# Substitutions in a minibinder for an Arm DNA-binding domain-containing protein

The target is an Arm DNA-binding domain-containing protein from Pseudomonadota.

Target sequence: MAKRIIPLVPKQIDNAKPKDSTYTLFDGSGLYLEIAPTGSKLWRMKAKLNGKAMRLSFGKYPDISLAQARKKRDEARKLIAEGIDPREEKESTYRGRKGQNGTYL

Starting 76-residue binder: DDEDEDEEDESDDEFDKMMDFMEKFQEYFLELLEEGNIEAAKAAMVAFYEKIKPYSAIQAEAFYEYLLALLEEAED

Computed backbone of the complex, before any changes:
């Protein structure tokens, strides 16, 4: 019987204990969990677009589950594969340009 | 000054480099486990621990413990 090794499962995340400094656990394909000395667990993603490194944040575990973080990672990877910056889709298209007050008096 | 405040942006670059090494290593390590190459996985995780330790002993220890847990699952 072939064994399937899953990079992370919720049990491993729940068993991850704080240490004297921040450390990380990786799920693969850019997704990782930052574990702070306080015990806070933050979902992050490392990726590249057009040769530029970027880091995304997907929220805190357990508010954002492993499954939700993986979904966010996969969506971001799909956008990056199409040449789209996931941060810009979320913030720039929604940000709204300030100011149609470039008007000069 | 040798207070190791890692001024400028060098500490961020070193930490980011360590993160890249770990991410790539984990992918490789999981492939070894899925192939059943347990002895290769054991040797690789020890060598990688030594590679990361100069960057952060705490991260190296935590990552090693995590990889060991994955290895034990593969051996079962």
């Amino acid at each position: 019987m072939a064994k399937r090794i899953i990079p992370l499962v919720p049990k491993q995340i729940d068993n991850a204990k704080p240490k004297d400094s921040t450390y990380t656990l990786f799920d693969g394909s850019g997704l990782y969990l930052e574990i702070a000395p306080t015990g806070s667990k933050l979902w992050r993603m490392k990726a590249k677009l057009n040769g530029k490194a970027m880091r995304l944040s997907f929220g805190k575990y357990p508010d954002i589950s492993l499954a939700q973080a993986r979904k966010k990672r996969d969506e971001a990877r799909k956008l990056i594969a199409e040449g789209i910056d996931p941060r810009e889709e979320k913030e720039s298209t929604y940000r709204g340009r300030k100011g149609q007050n470039g008007t000069y008096l | 000054d040798d207070e190791d405040e890692d001024e400028e942006d060098e500490s961020d670059d070193e930490f980011d480099k360590m993160m890249d090494f770990m991410e790539k290593f984990q992918e490789y390590f999981l492939e070894l486990l899925e192939e059943g190459n347990i002895e290769a996985a054991k040797a690789a995780m020890v060598a990688f621990y030594e590679k990361i330790k100069p960057y952060s002993a705490i991260q190296a220890e935590a990552f090693y413990e995590y990889l060991l847990a994955l290895l034990e699952e593969a051996e079962d």

Every structure and binding outcome here is a computer prediction, not a measurement.

## Helix 3 and the target's Lys19

Does changing the binder's Glu65 to Met leave binding unchanged? No, predicted binding goes down. Glu65, in helix 3, forms a salt bridge with the target's Lys19. Methionine has no charge to offer, which may explain the loss, though the variant cannot be placed reliably on the target. The starting design remains the parent sequence, the best so far and the basis for the next variant.

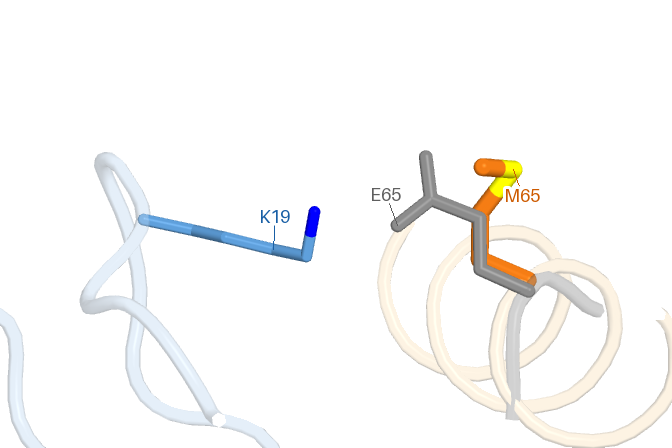
Glu65 to Met near the target's Lys19, with the old side chain gray, the new one orange and target residues blue. In every panel, a dashed line is a polar contact in that particular model; a bond that most other predictions lack is treated as absent in the text.

What is the verdict on Glu27 to Ile, Ile58 to Leu and Gln59 to His together? Detrimental, by prediction. Glu27, in helix 1, has no lasting target contact. In helix 3, Ile58 rests against the target's Lys19, Asp20 and Ser21, while Gln59 lies on its Tyr23 and hydrogen-bonds to its Thr24 backbone. The variant's position is uncertain, no single substitution can be blamed, and all three are dropped.

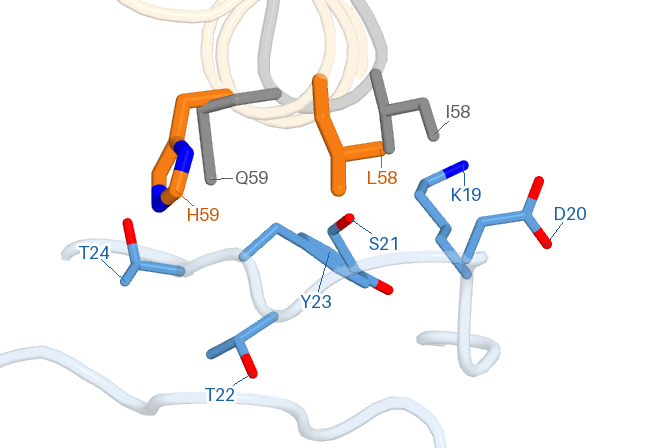
Ile58 to Leu and Gln59 to His beside target residues Lys19 through Thr24.

Is Ala62 to Trp bad news for binding? Yes, predicted binding suffers badly. Ala62, in helix 3, sits against the target's Lys19 and Tyr23. No dependable arrangement emerges with tryptophan, probably because its double ring cannot fit where a methyl group did. Alanine stays.

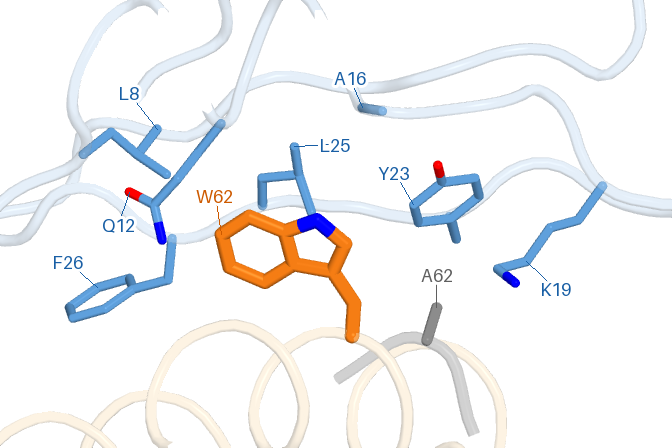
Ala62 to Trp among target residues including Lys19, Tyr23 and Leu25.

## Around the target's Pro7 and Tyr23

Is Leu30 to Ile an improvement over the parent sequence? Yes, a predicted improvement. Both isomers, in helix 1, touch the target's Ile5 and Pro7. With isoleucine, however, the binder's Glu34 also meets that Ile5 and hydrogen-bonds to its backbone. Branching closer to the main chain may let the helix settle better against this target loop. Ile30 is carried forward.

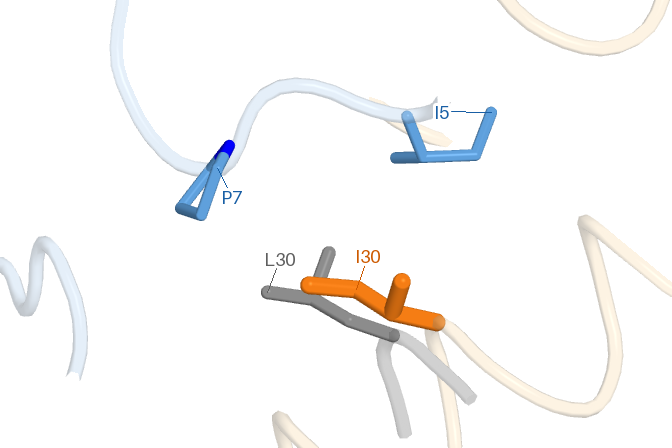
Leu30 to Ile beside the target's Ile5 and Pro7.

How should Tyr66 to His affect complex formation? It is predicted to be favored. Histidine, in helix 3, keeps tyrosine's hydrogen bond to the target's Pro7 backbone and its contact with Leu25, but gives up packing against Pro7, Leu8 and Gln12. Meanwhile the binder's Phe63 reaches the target's Phe26, and its Leu70 reaches the target's Pro7. A smaller ring plausibly lets these neighbors approach. His66 joins the parent sequence.

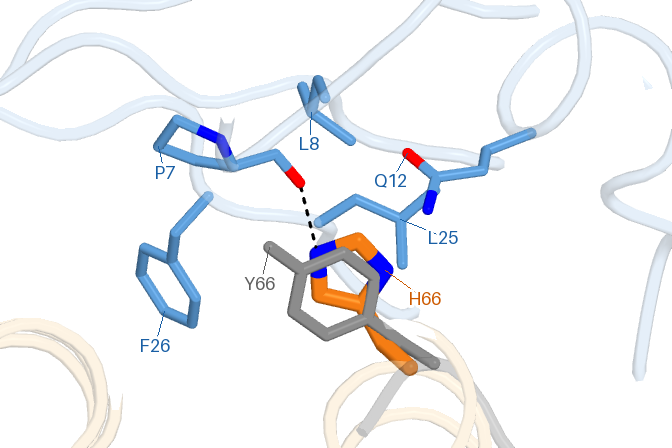
Tyr66 to His with the target's Pro7, Leu8, Gln12, Leu25 and Phe26.

How does the Ala62 to Gly variant bind compared with the parent sequence? More tightly, according to the prediction. Alanine presses on the target's Lys19 and Tyr23, whereas glycine only grazes them and Leu25, and the binder's Ile58 loses touch with the target's Asp20. Glycine also tends to destabilize helices, so neither contacts nor helix preference explain the gain. Taken with the tryptophan result, it suggests that space here is very tight. Gly62 is kept.

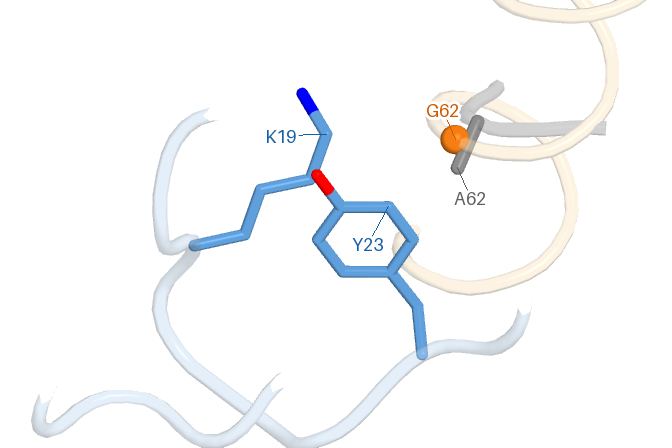
Ala62 to Gly next to the target's Lys19 and Tyr23.

## Both helices and the amino-terminal loop

Does Met19 to Leu leave binding unchanged? Yes, predicted binding is about the same. Methionine, in helix 1, lies across the target's Thr24, Phe26 and Tyr32. Leucine misses the threonine but keeps both aromatic rings, which seem content with either hydrophobic partner. The parent sequence retains Met19.

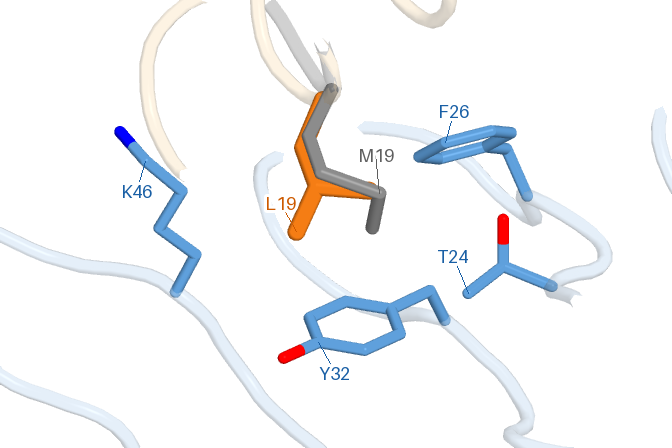
Met19 to Leu near the target's Thr24, Phe26, Tyr32 and Lys46.

And the verdict on Glu73 to Ala? Neutral, by prediction. Glu73, late in helix 3, hydrogen-bonds through its backbone to the target's Lys3, while alanine only brushes that residue. Neither the bond nor the acidic side chain appears essential. The substitution is not adopted.

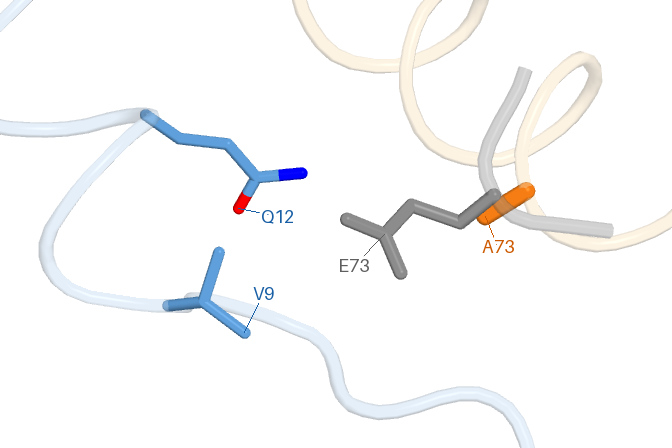
Glu73 to Ala with the target's Val9 and Gln12.

Is combining Ile58 to Tyr, Gln59 to Trp, Phe63 to Ile and Glu65 to Trp bad news? Yes, predicted binding suffers severely. In the parent sequence these helix 3 residues cover the target's Lys19, Ser21, Tyr23, Thr24 and Phe26. The variant adds three large rings, removes the Glu65 salt bridge and finds no convincing placement. Crowding and lost polar bonds are both plausible causes, and the whole set is discarded.

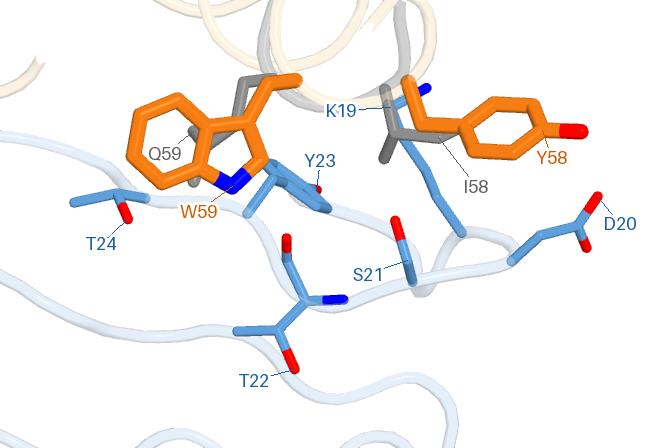
Ile58 to Tyr and Gln59 to Trp, laid onto the earlier design's pose, beside target residues Lys19 through Thr24.

Do Asp9 to Ser, Phe15 to Tyr, Asp16 to Met and His66 to Gln together improve on the parent sequence? No, the variant is predicted to be on par. Loop position 9 has no regular target partner either way. In helix 1, Tyr15 keeps phenylalanine's contact with the target's Arg55 and adds a hydrogen bond to the target's Glu34. Met16 still touches the target's Lys46 but replaces a salt bridge to Arg55 with packing. Gln66 preserves histidine's contacts and adds a hydrogen bond to the target's Phe26 backbone. Gains and losses may cancel, and none of the four is taken up.

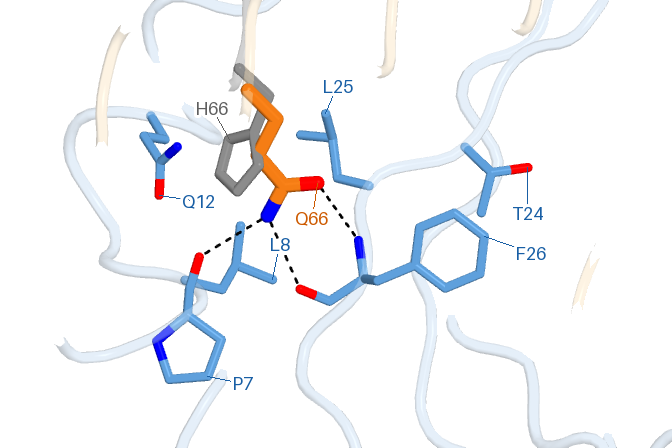
His66 to Gln among target residues including Pro7, Leu25 and Phe26.

What should Glu8 to Ser do to complex formation? It is predicted to leave it essentially unaffected. Neither side chain in this acidic amino-terminal loop holds a contact with the target, so one charge fewer probably matters little. Glu8 stays.

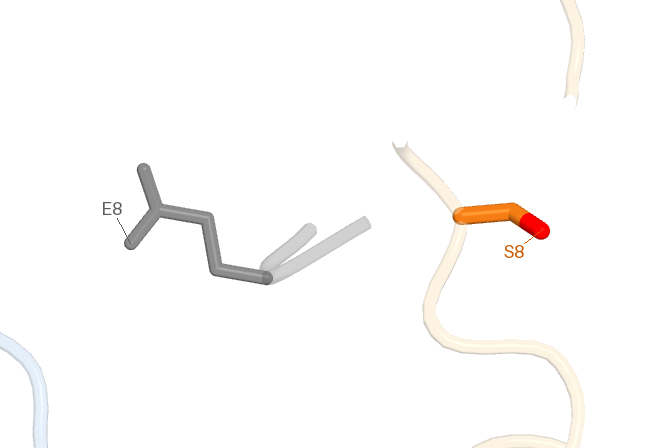
Glu8 to Ser, with the old binder laid onto the new pose and no target residue close enough to draw.

How does the Ile30 to Phe variant compare with the parent sequence? It is predicted to bind far more weakly. Phenylalanine still meets the target's Ile5 and Pro7, but the binder's Glu34 loses its hydrogen bond to the Ile5 backbone. That bond accompanies isoleucine and is absent with leucine too, suggesting that side-chain shape here governs how well the neighboring residues fit. Ile30 remains.

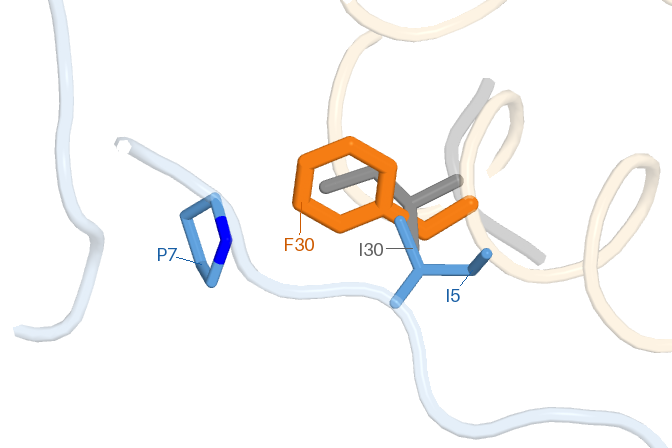
Ile30 to Phe beside the target's Ile5 and Pro7.

## Facing the target's Tyr23, Phe26 and Lys46

Does Gln59 to Arg leave binding unchanged? Yes, roughly, in the prediction. Arginine keeps the contact with the target's Tyr23 but loses glutamine's hydrogen bonds to Thr24, while the binder's Glu23 picks up the target's Gly28. Covering the tyrosine ring may matter more than those bonds. The parent sequence keeps Gln59.

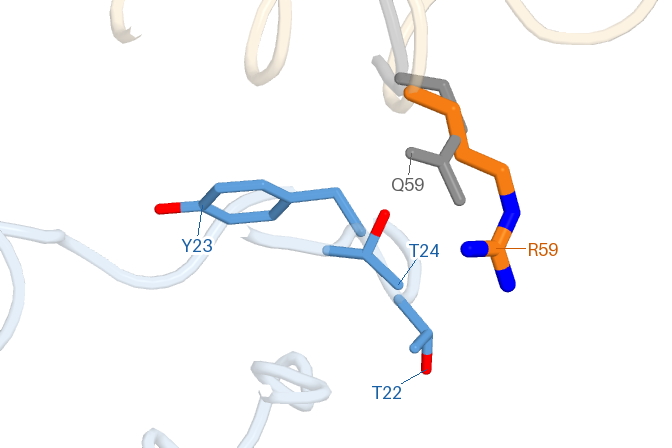
Gln59 to Arg near the target's Thr22, Tyr23 and Thr24.

What is the verdict on Asp16 to Met, Glu31 to Arg, Gln59 to Leu and Glu73 to Ala together? Beneficial, by prediction. Met16 gives up the salt bridge to the target's Arg55 and lies along Lys46, Ala53 and Arg55; long basic side chains have hydrocarbon stems that suit methionine. Leu59 rests on the target's Tyr23 and Thr24 without glutamine's hydrogen bonds. Position 31, in helix 1, has no persistent contact before or after, and Ala73 again just skims the target's Lys3.

Elsewhere, the binder's Glu23 gains packing against the target's Gly28 and Lys46, and its Met19 leaves the target's Thr24. Better hydrophobic packing is a possible reason for the gain, but no one substitution can claim it. All four enter the parent sequence.

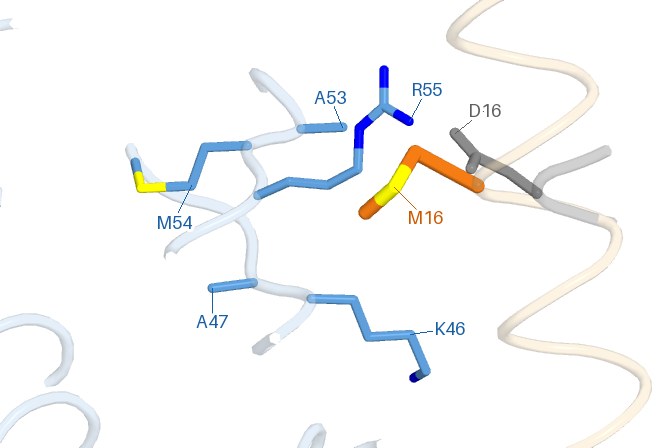
Asp16 to Met among target residues including Lys46, Ala53 and Arg55.

Is Ile58 to Thr bad news for binding? No, the predicted news is neutral. Threonine, branched like isoleucine, keeps the contacts with the target's Lys19, Ser21 and Tyr23 and adds a hydrogen bond to Ser21. That bond may simply offset the smaller hydrophobic surface. Ile58 stays.

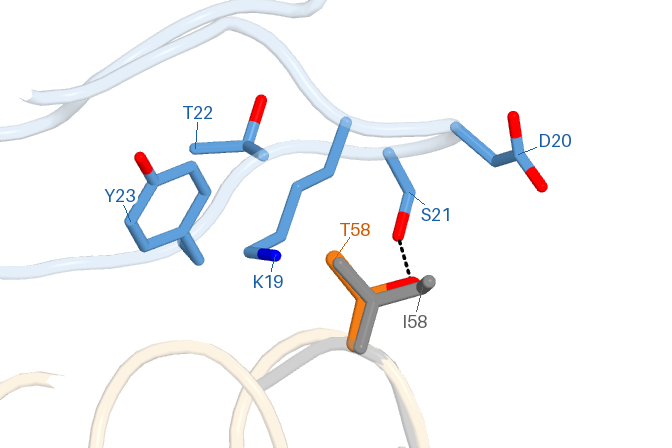
Ile58 to Thr beside target residues Lys19 through Tyr23.

Is a variant with Met16 to Phe, Glu23 to Leu, Glu61 to Asp and Leu70 to Met an improvement? No, it is predicted to be a large step backward. Glu23, in helix 1, touches the target's Phe26 and Gly28, hydrogen-bonds to the Ser29 and Gly30 backbone and forms a salt bridge with Lys46. Leucine can make none of those polar bonds. In helix 3, shortening Glu61 could strain its salt bridge to the target's Lys19. The other substitutions reshape residues lying against the target's Lys46, Ala53 and Arg55, and its Ile5 and Pro7. With no trustworthy structure and four changes at once, the cause stays open. None is kept.

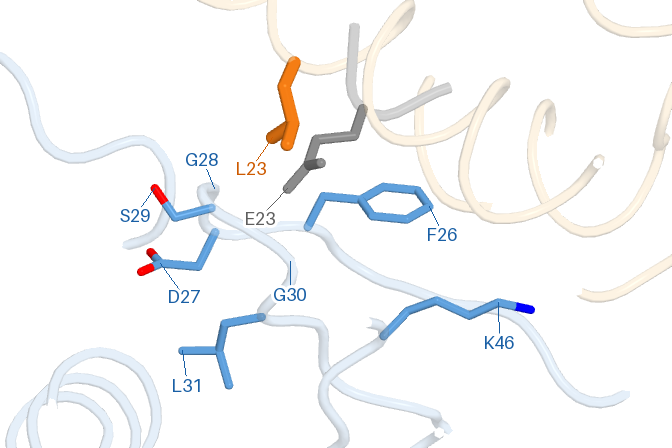
Glu23 to Leu among target residues including Phe26, Ser29, Gly30 and Lys46.

How should Ala69 to Lys affect complex formation? Little change is predicted. Either residue, in helix 3, only grazes the target's Gln12, so lysine apparently has room but little to grip. The binder's Met19 regains the target's Thr24, while Met16 and Ile58 lose the target's Ala53 and Tyr23, respectively. Ala69 remains.

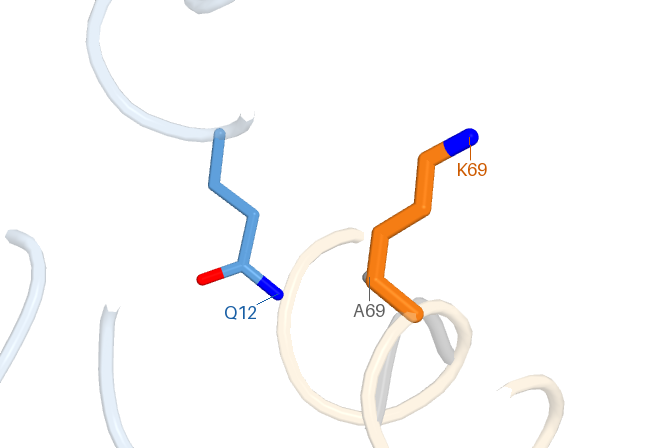
Ala69 to Lys near the target's Gln12.

How does a variant with Asp1 to Ser, Asp20 to Met and Leu59 to Ala bind compared with the parent sequence? More weakly, the prediction says. Position 1 makes no sustained contact either way. Met20, in helix 1, cannot form aspartate's salt bridge with the target's Lys46, and Ala59 hardly reaches the Tyr23 that leucine covers along with Thr24. Either loss could be responsible, even though the binder's Met19 gains the target's Thr24 and Tyr32. The set is dropped.

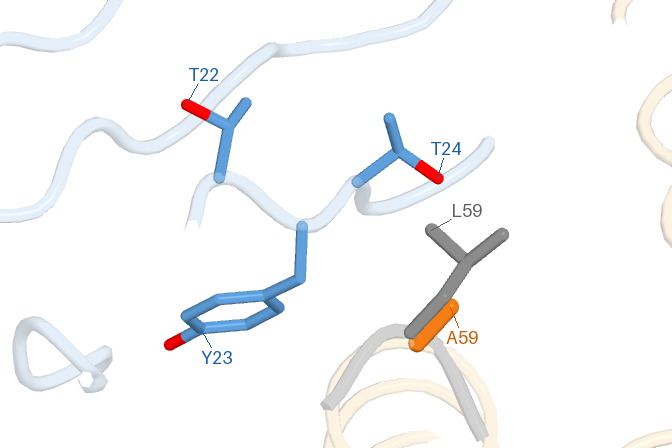
Leu59 to Ala near the target's Thr22, Tyr23 and Thr24.

Do Asp6 to Pro, Met19 to Leu and Asp76 to Gln together leave binding unchanged? No, predicted binding goes up. Loop position 6 stays without a regular partner, and terminal position 76 only brushes the target's Lys3 before and after. Leu19 keeps methionine's contacts with the target's Phe26 and Lys46 and adds Tyr32, while the binder's Met16 and Glu23 lose the target's Ala53 and Gly28, respectively. Leu19 alone was neutral in an earlier parent sequence, so these contacts do not clearly account for the gain. All three are carried forward.

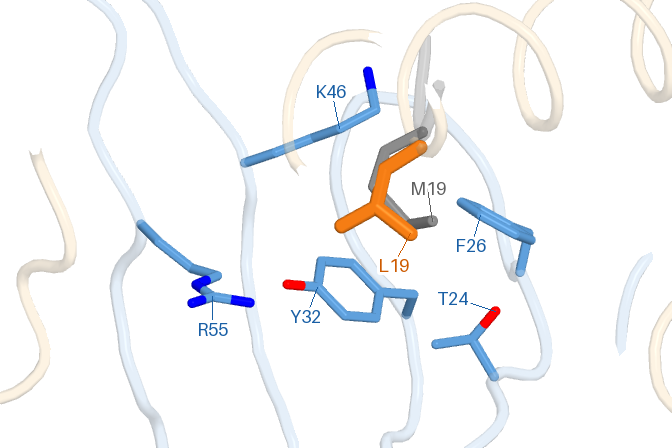
Met19 to Leu among target residues including Phe26, Tyr32 and Lys46.

## The whole interface

This last variant is the best overall, with a confidently modelled interface and far better predicted binding than the start. It carries Pro6, Met16, Leu19, Ile30, Arg31, Leu59, Gly62, His66, Ala73 and Gln76.

Final sequence: DDEDEPEEDESDDEFMKMLDFMEKFQEYFIRLLEEGNIEAAKAAMVAFYEKIKPYSAILAEGFYEHLLALLEAAEQ

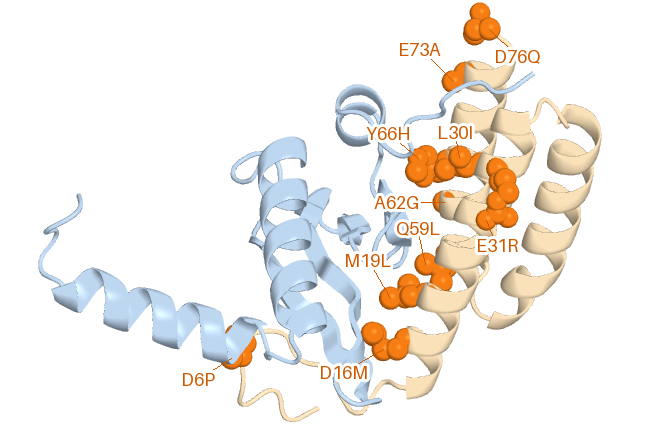
The whole final complex, with the target pale blue, the binder pale orange and side chains that differ from the start as orange spheres.

What does this target want from a binder? The predictions favor well-fitted hydrophobic side chains on helices 1 and 3. Isoleucine suits position 30, joining Leu33 and Leu70 around the target's Ile5, where the binder's Glu34 bonds to the backbone. Leu19, Met22 and Phe63 cover the target's Phe26, Phe15 and Met16 lie along its Arg55, and Ile58 and Leu59 meet its Tyr23. Position 62 does best with glycine, and position 66 prefers histidine to tyrosine, still bonding to the target's Pro7 backbone.

The predictions also favor keeping acids opposite the target's lysines: Glu61 and Glu65 at Lys19, and Asp20 and Glu23 at Lys46, although only Glu65 is tested alone. They argue against large aromatic rings at positions 30 and 62, and against trading those salt bridges for hydrophobic side chains.